Designing a nanobody against a bacterial mobilization protein

The target is a bacterial mobilization protein, or possibly one domain of it: MTEKLSKKFPEEPTPPKDSKPAPLTRLEKLQHQQAKLAKQIALVKNREKQTERKLDTRRKILVGSTLMTEAETNPELDATITQLLNRYLKREDDRKLFPQIPPVHRKDKEDRKEKATA

The starting binder is a nanobody: EVQLLESGGGEVQPGGSLRLSCAASGFTVSHYFMHWYRQAPGKQREWVSTIDTESDLSYASSVKGRFTISRDNAKNTLYLQMSSLRAEDTAVYYCAKLRLSFSGGQLSGYWGQGTLVTVKP

The site has a helical part, including the target's Met68, Ile81, Thr82 and Asn86, and a long loop. That loop runs through a proline-rich stretch, Phe98 to Pro103, and on into a charged one, Arg106 to Glu110. The nanobody meets them with its binding loops, CDR1, CDR2 and CDR3, and some of its framework.

All structures and binding outcomes here are computer predictions, not measurements. Each candidate is built on the baseline, the best design so far, and its changes are kept only if it comes out ahead. Numbering is sequential along each chain, with no antibody scheme. Changes are always to the nanobody, and three-letter names refer to the target unless marked otherwise.

The first candidate changes serine 58 to histidine in CDR2 and leucine 107 to alanine in CDR3. The original residues rest on Pro102 and Pro99, respectively. Predicted affinity is about the same. The histidine adds contact with Arg106 and the alanine still reaches Pro99, so position 107 may not need a long side chain.

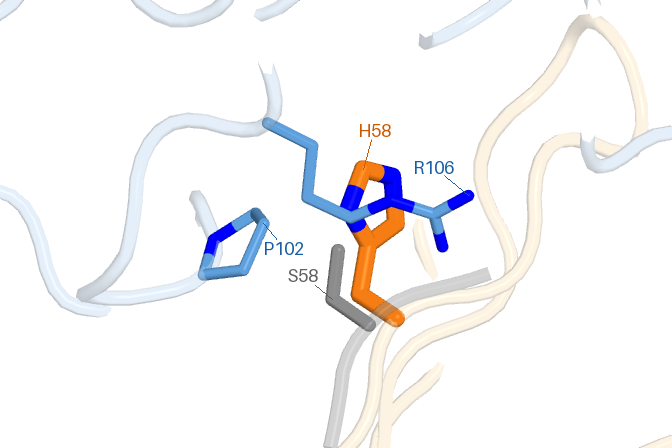
Serine 58 to histidine near Pro102 and Arg106, with the old side chain gray, the new one orange and target residues blue. The close-ups each come from a single predicted structure, whose polar contacts are dashed; a bond that most other predictions lack is treated as absent in the text.

Next comes histidine 35 to serine in CDR1. The histidine lies against Gln100 and hydrogen-bonds to its backbone. The change is predicted to be tolerated, with no gain. The serine makes no lasting contact with the target, which suggests that the hydrogen bond is dispensable.

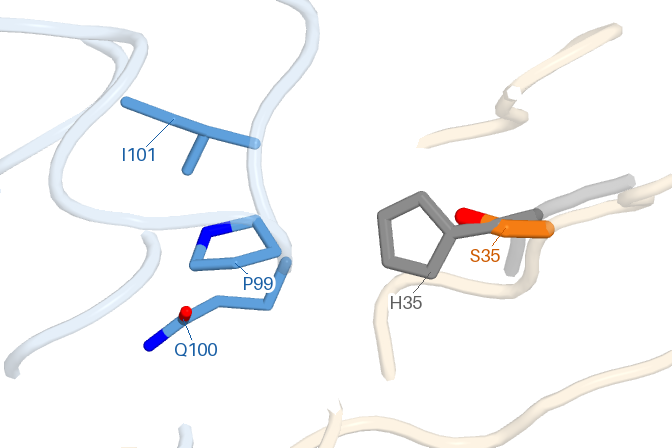
Histidine 35 to serine, beside the target's Pro99, Gln100 and Ile101.

Phenylalanine 33 to leucine in CDR1 is paired with leucine 98 to glycine in CDR3. The phenylalanine spans helix and loop, touching Thr82, Gln83, Asn86, Ile101 and Pro102, while the leucine sits on Pro99 and Gln100. This candidate is expected to be a much weaker binder. No reliable bound structure emerges, so there are no new contacts to inspect. Both changes remove hydrophobic bulk, and either could be responsible.

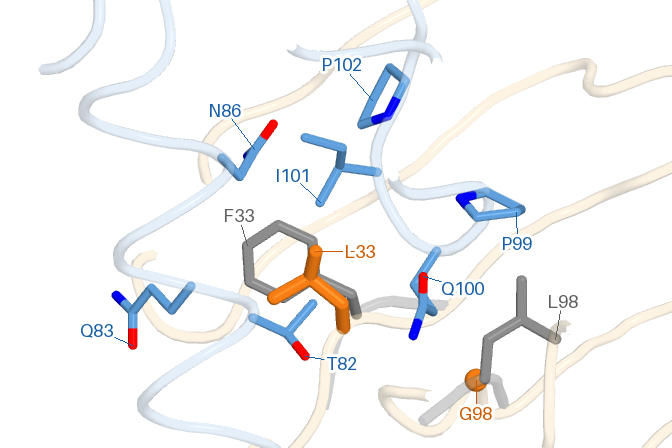
Phenylalanine 33 to leucine and leucine 98 to glycine, with the target's Thr82, Gln83, Asn86 and Pro99 to Pro102.

Another candidate changes tyrosine 32 to threonine in CDR1 and phenylalanine 102 to leucine in CDR3, replacing rings that touch Ala79 and Met68, respectively. It comes out level in the prediction. The threonine loses touch with the target, while the leucine meets Met68, Thr69 and Glu72. Neither ring appears essential.

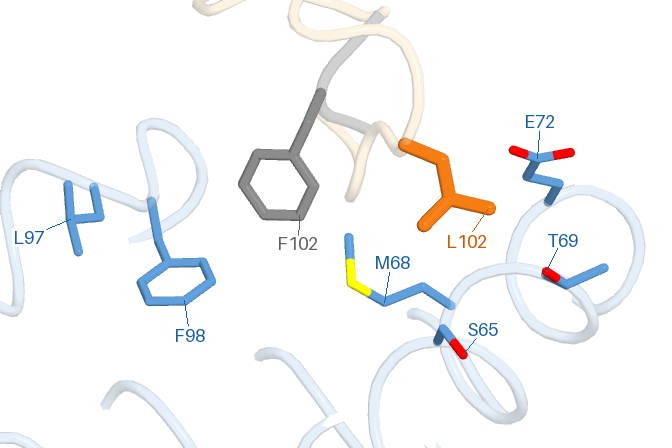
Phenylalanine 102 to leucine, near the target's Met68, Thr69 and Glu72.

Aspartate 56 to glycine in CDR2 comes with leucine 98 to threonine. The aspartate forms a salt bridge with Arg112, and the leucine covers Pro99 and Gln100. Predicted affinity is far lower, and the nanobody cannot be placed with confidence. The missing charge may matter, or the shorter, more polar threonine may be a poor partner for the proline ring.

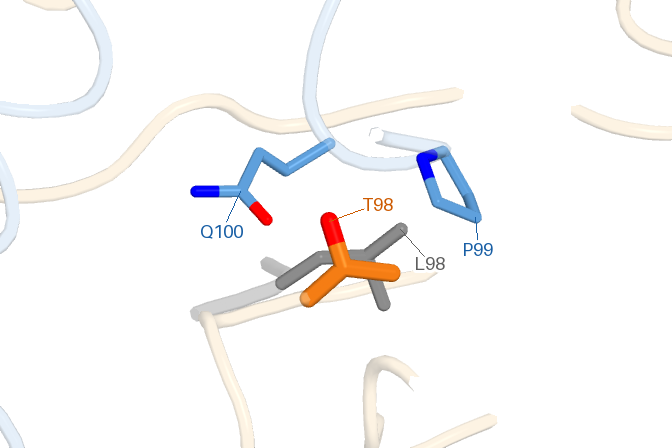
Leucine 98 to threonine, beside the target's Pro99 and Gln100.

Leucine 98 to serine alters that same contact with Pro99 and Gln100 on its own. It is predicted to be severely damaging, again leaving no dependable model of the complex. A change here is therefore enough for a large loss, probably because a small polar side chain cannot replace leucine's nonpolar packing.

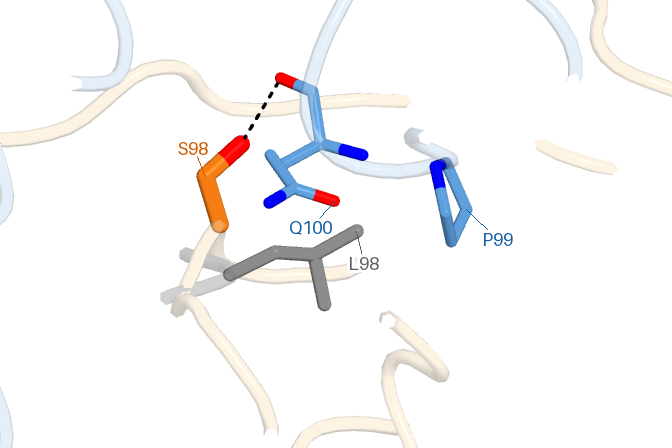
Leucine 98 to serine, beside the target's Pro99 and Gln100.

The next pair is phenylalanine 33 to serine and, in CDR2, leucine 57 to isoleucine. The ring bridges the target's helix and loop, whereas the leucine only grazes Glu114. The candidate comes out far behind in the prediction, with no trustworthy binding arrangement. Losing the ring is the likelier cause, although the two changes are not separated.

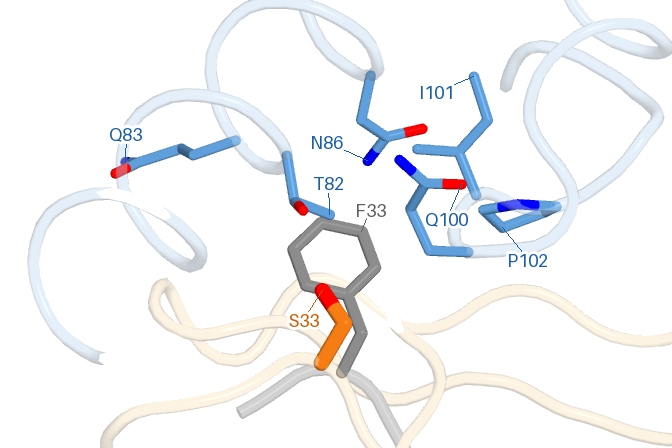
Phenylalanine 33 to serine, among the target's Thr82, Gln83, Asn86, Ile101 and Pro102.

Serine 58 to tyrosine is a single change to the small residue resting on Pro102. It is predicted to strengthen binding and becomes the baseline. The tyrosine keeps the proline contact and hydrogen-bonds to Asn86, while the nanobody's Leu100 gains contact with Gln100. Histidine brings no evident gain here in the first candidate, so the benefit may lie in a ring whose hydroxyl can also reach the helix.

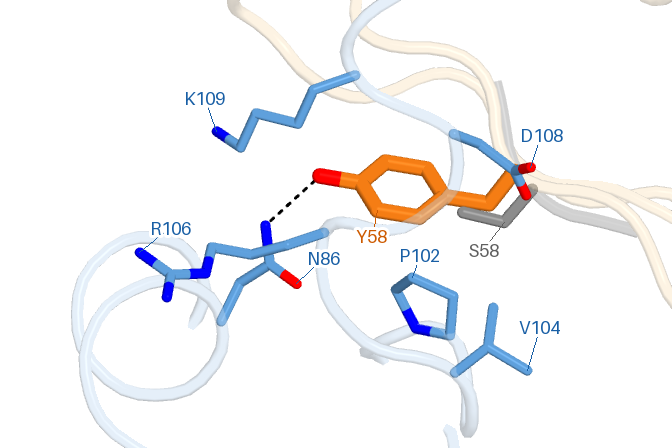
Serine 58 to tyrosine, near the target's Asn86, Pro102 and Arg106.

On this baseline, CDR2 takes serine 55 to glutamine and tyrosine 59 to arginine. The old residues just brush Ala116 and Val104, respectively. Predicted affinity hardly moves. The glutamine skims Arg112, the arginine forms salt bridges with Asp108, Asp111 and Glu114, and the nanobody's Gly105 gains a backbone hydrogen bond with Leu97. Such charge pairs may do little more than repay the cost of displacing water.

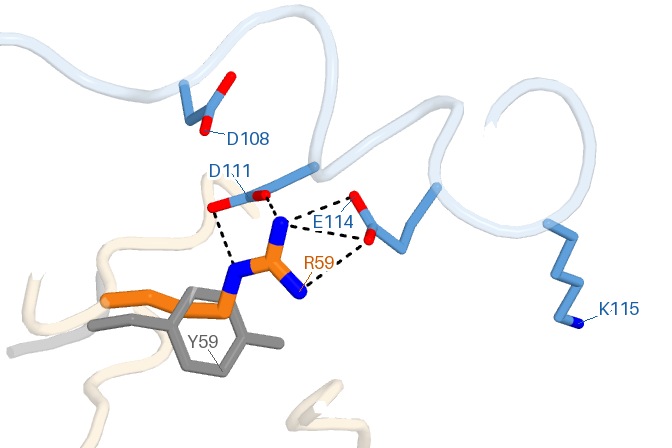
Tyrosine 59 to arginine, near the target's Asp108, Asp111 and Glu114.

Histidine 35 to phenylalanine is combined with threonine 53 to valine in CDR2. Both originals make hydrogen bonds, the histidine to the Gln100 backbone and the threonine to Gln83. The pair is predicted to weaken binding. Only packing remains, with the phenylalanine against Gln100 and Ile101 and the valine against Gln83. Since serine is tolerated at 35, the cost may come from the larger ring, the valine, or losing both bonds together.

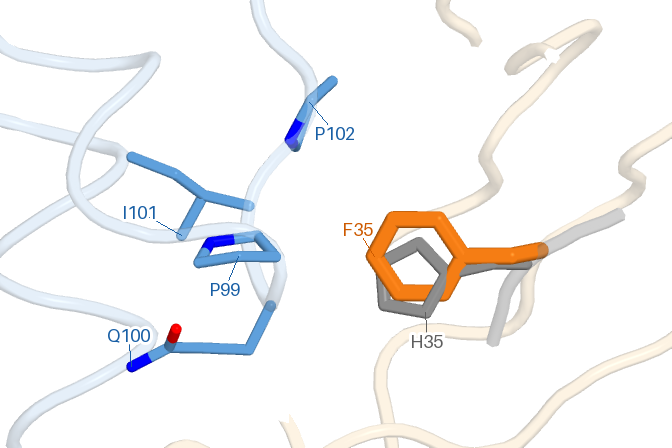
Histidine 35 to phenylalanine, beside the target's Pro99 to Pro102.

Phenylalanine 33 to methionine and leucine 107 to histidine replace the bridging ring and a contact with Pro99. The result is expected to be a weaker binder. The histidine stays on Pro99, and the methionine holds Thr82, Asn86 and Ile101 but loses Gln83 and Pro102. A flexible chain may fill this space less well than a flat ring, and a new hydrogen bond from the nanobody's Tyr37 to the Pro99 backbone does not compensate.

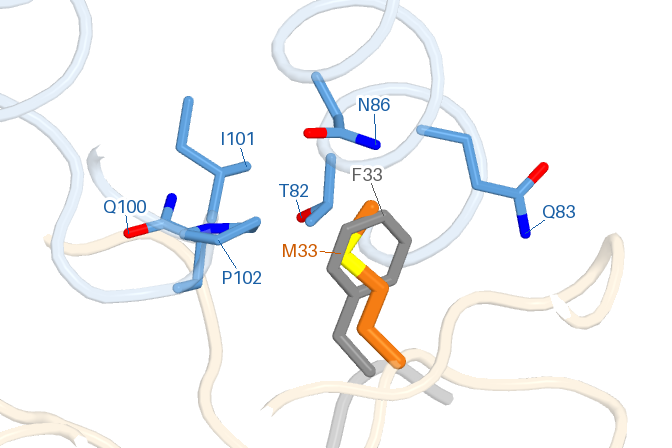
Phenylalanine 33 to methionine, among the target's Thr82, Gln83, Asn86, Ile101 and Pro102.

Serine 55 to leucine accompanies leucine 98 to asparagine. The serine lightly touches Ala116, and the original leucine lies on Pro99 and Gln100. This candidate comes out behind in the prediction. Yet the asparagine keeps both neighbors and hydrogen-bonds to the Pro99 backbone, and position 55 gains a backbone bond with Ala116. As with the other replacements at 98, lost hydrophobic bulk is a plausible reason.

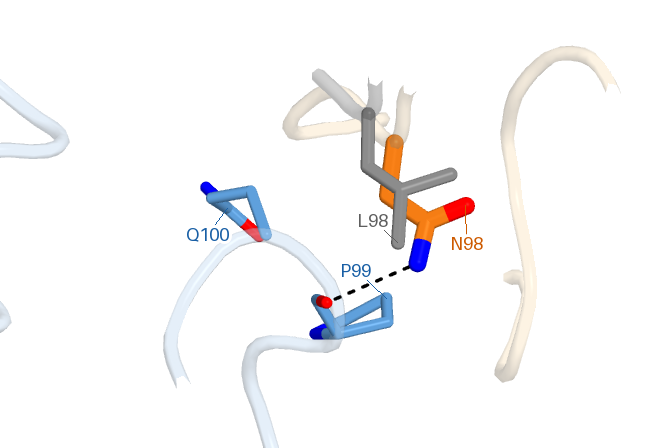
Leucine 98 to asparagine, beside the target's Pro99 and Gln100.

Within CDR3, arginine 99 to asparagine joins phenylalanine 102 to leucine. The arginine has glancing contact with Glu72, Asp78 and Gln100, and the ring now leans on Met68 and Glu72. The changes are predicted to be tolerated, without improvement. The leucine keeps the ring's partners and the asparagine remains peripheral, which may be why little shifts.

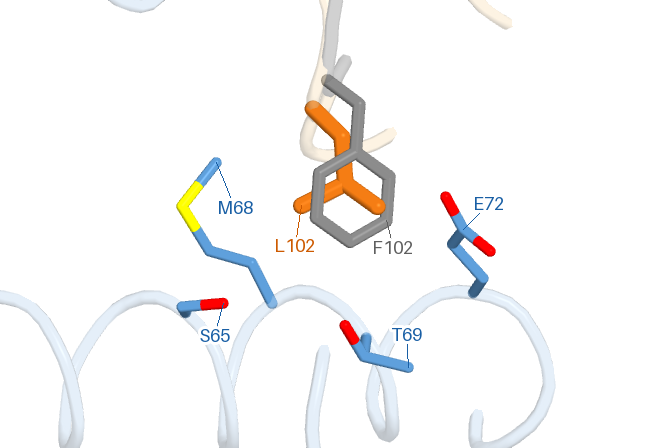
Phenylalanine 102 to leucine, with the target's Ser65, Met68, Thr69 and Glu72.

Phenylalanine 102 to leucine appears again, this time with histidine 31 to lysine in CDR1. The ring touches Met68 and Glu72, and the histidine scarcely reaches Ala79. Predicted affinity is higher, and both changes enter the baseline. The contacts stay the same and do not explain the gain. The leucine's earlier neutral pairings hint at the lysine or the combination, but the lysine is never tested alone.

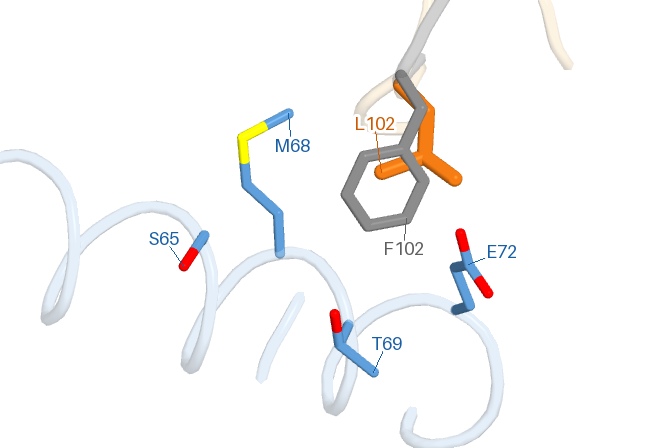
Phenylalanine 102 to leucine, alongside the target's Ser65, Met68, Thr69 and Glu72.

Next are isoleucine 51 to arginine in CDR2 and glycine 104 to proline in CDR3. The isoleucine has no consistent target contact, and the glycine only brushes Leu97. This candidate is expected to be a stronger binder, and both changes are kept. The arginine forms a salt bridge with Glu110, the nanobody's Ser55 gains a backbone bond to that same residue, and its Asp56 pairs with Lys107. Meanwhile, its Phe33 loses Ile101 and its Thr53 loses the bond to Gln83. A better hold on the charged loop may explain the gain, though the proline, still just brushing Leu97, could help by stiffening CDR3.

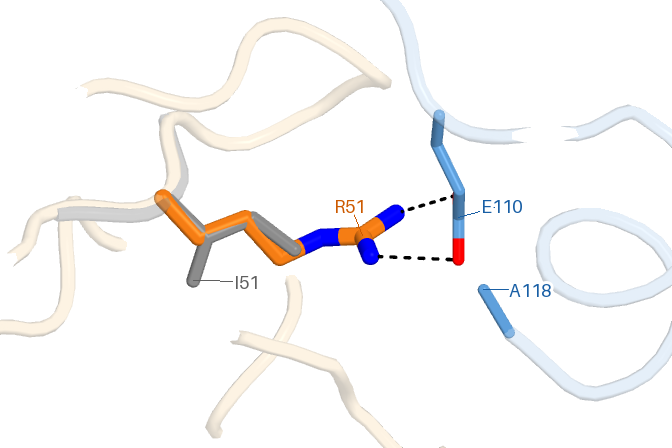
Isoleucine 51 to arginine, with the target's Glu110 and Ala118 and the old binder overlaid on the new pose.

Leucine 57 to phenylalanine is then paired with leucine 100 to tyrosine in CDR3. The first leucine now lies along Asp108 to Glu110, with a backbone bond to Asp108. The second nestles among Met68, Ile81, Phe98 and Gln100, its backbone bonding to Asp78 and Gln100. The pair is predicted to be damaging. The phenylalanine keeps its backbone bond but rests on Arg112, and the tyrosine retains only Met68 and Phe98. The nanobody shifts, losing its salt bridges to Lys109 and Glu110, which suggests that one or both rings are too bulky.

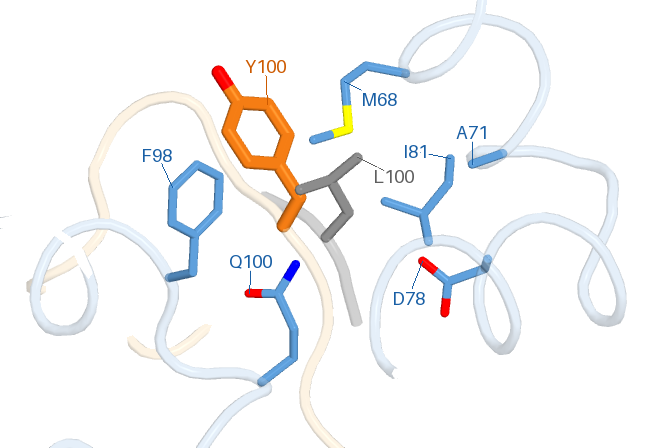
Leucine 100 to tyrosine, among the target's Met68, Asp78, Ile81, Phe98 and Gln100.

Leucine 100 to isoleucine changes only the branching of the side chain beside Met68, Ile81 and Phe98. It comes out even in the prediction and is not kept. The isoleucine gives up Ile81 and the backbone bond to Gln100 but preserves the other contacts. Similar size and hydrophobicity appear to be enough.

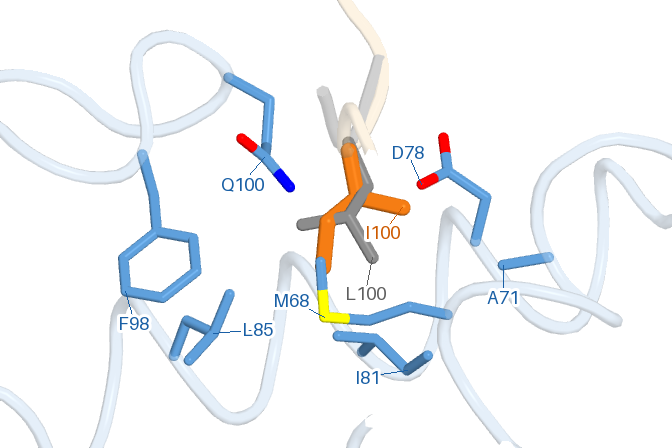
Leucine 100 to isoleucine, among the target's Met68, Asp78, Ile81, Phe98 and Gln100.

Phenylalanine 33 to leucine returns alongside arginine 51 to serine. The ring touches Thr82, Gln83, Asn86 and Pro102, and the arginine pairs with Glu110. Predicted affinity is lower. Like methionine, the leucine reaches Thr82, Asn86 and Ile101 but misses Gln83 and Pro102. The serine has no stable partner, and CDR2 loses links to Lys107 and Glu110 while gaining others to Asn86, Arg87 and Arg106. Either change could account for the drop.

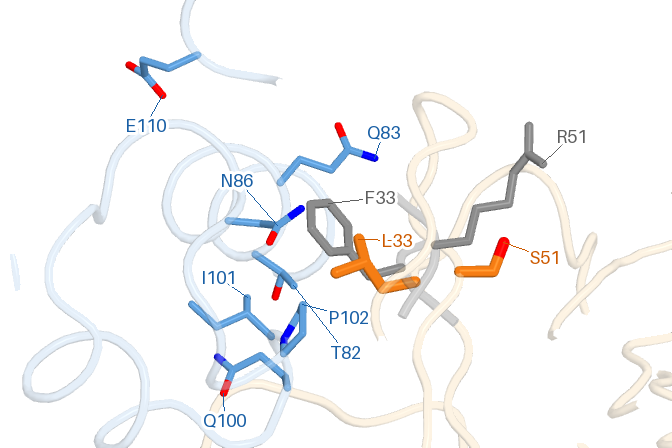
Phenylalanine 33 to leucine and arginine 51 to serine, with the target's Thr82, Gln83, Asn86, Pro102 and Glu110.

The best design of the series carries histidine 31 to lysine, isoleucine 51 to arginine, serine 58 to tyrosine, phenylalanine 102 to leucine and glycine 104 to proline. It comes out far ahead of the start in the prediction, with moderate confidence in its modelled interface.

Its sequence is: EVQLLESGGGEVQPGGSLRLSCAASGFTVSKYFMHWYRQAPGKQREWVSTRDTESDLYYASSVKGRFTISRDNAKNTLYLQMSSLRAEDTAVYYCAKLRLSLSPGQLSGYWGQGTLVTVKP

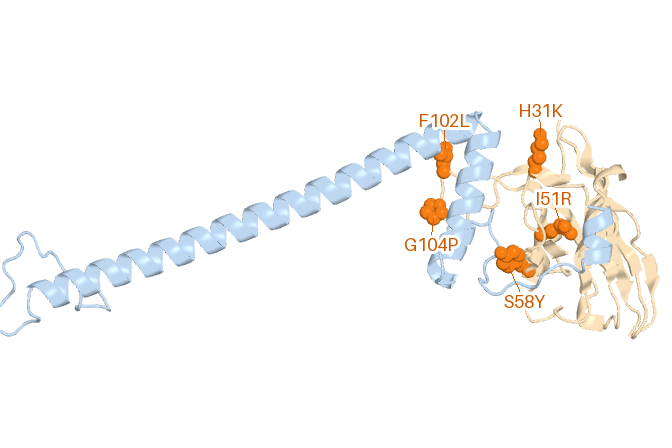
The whole final complex, with the target pale blue, the binder pale orange and side chains that differ from the start as orange spheres.

The predictions favor a binder that packs hydrophobic side chains against the target's helices and proline-rich stretch. The clearest case is the nanobody's Leu98, on Pro99 and Gln100. Its Phe33 also appears important, since every candidate lacking that ring falls behind, though always with a second change. Position 100 suits leucine or isoleucine against Met68 and Phe98, and position 58 favors a tyrosine linking Pro102 to Asn86.

Around that core, the predictions favor arginine at 51, facing Glu110, together with proline at 104, and lysine at 31 together with leucine at 102. They disfavor small or polar residues at 98, the paired aromatic rings at 57 and 100, and nonpolar replacements at 35 and 53 together. Extra salt bridges or hydrogen bonds do not reliably raise predicted affinity, so preserving the hydrophobic core comes first.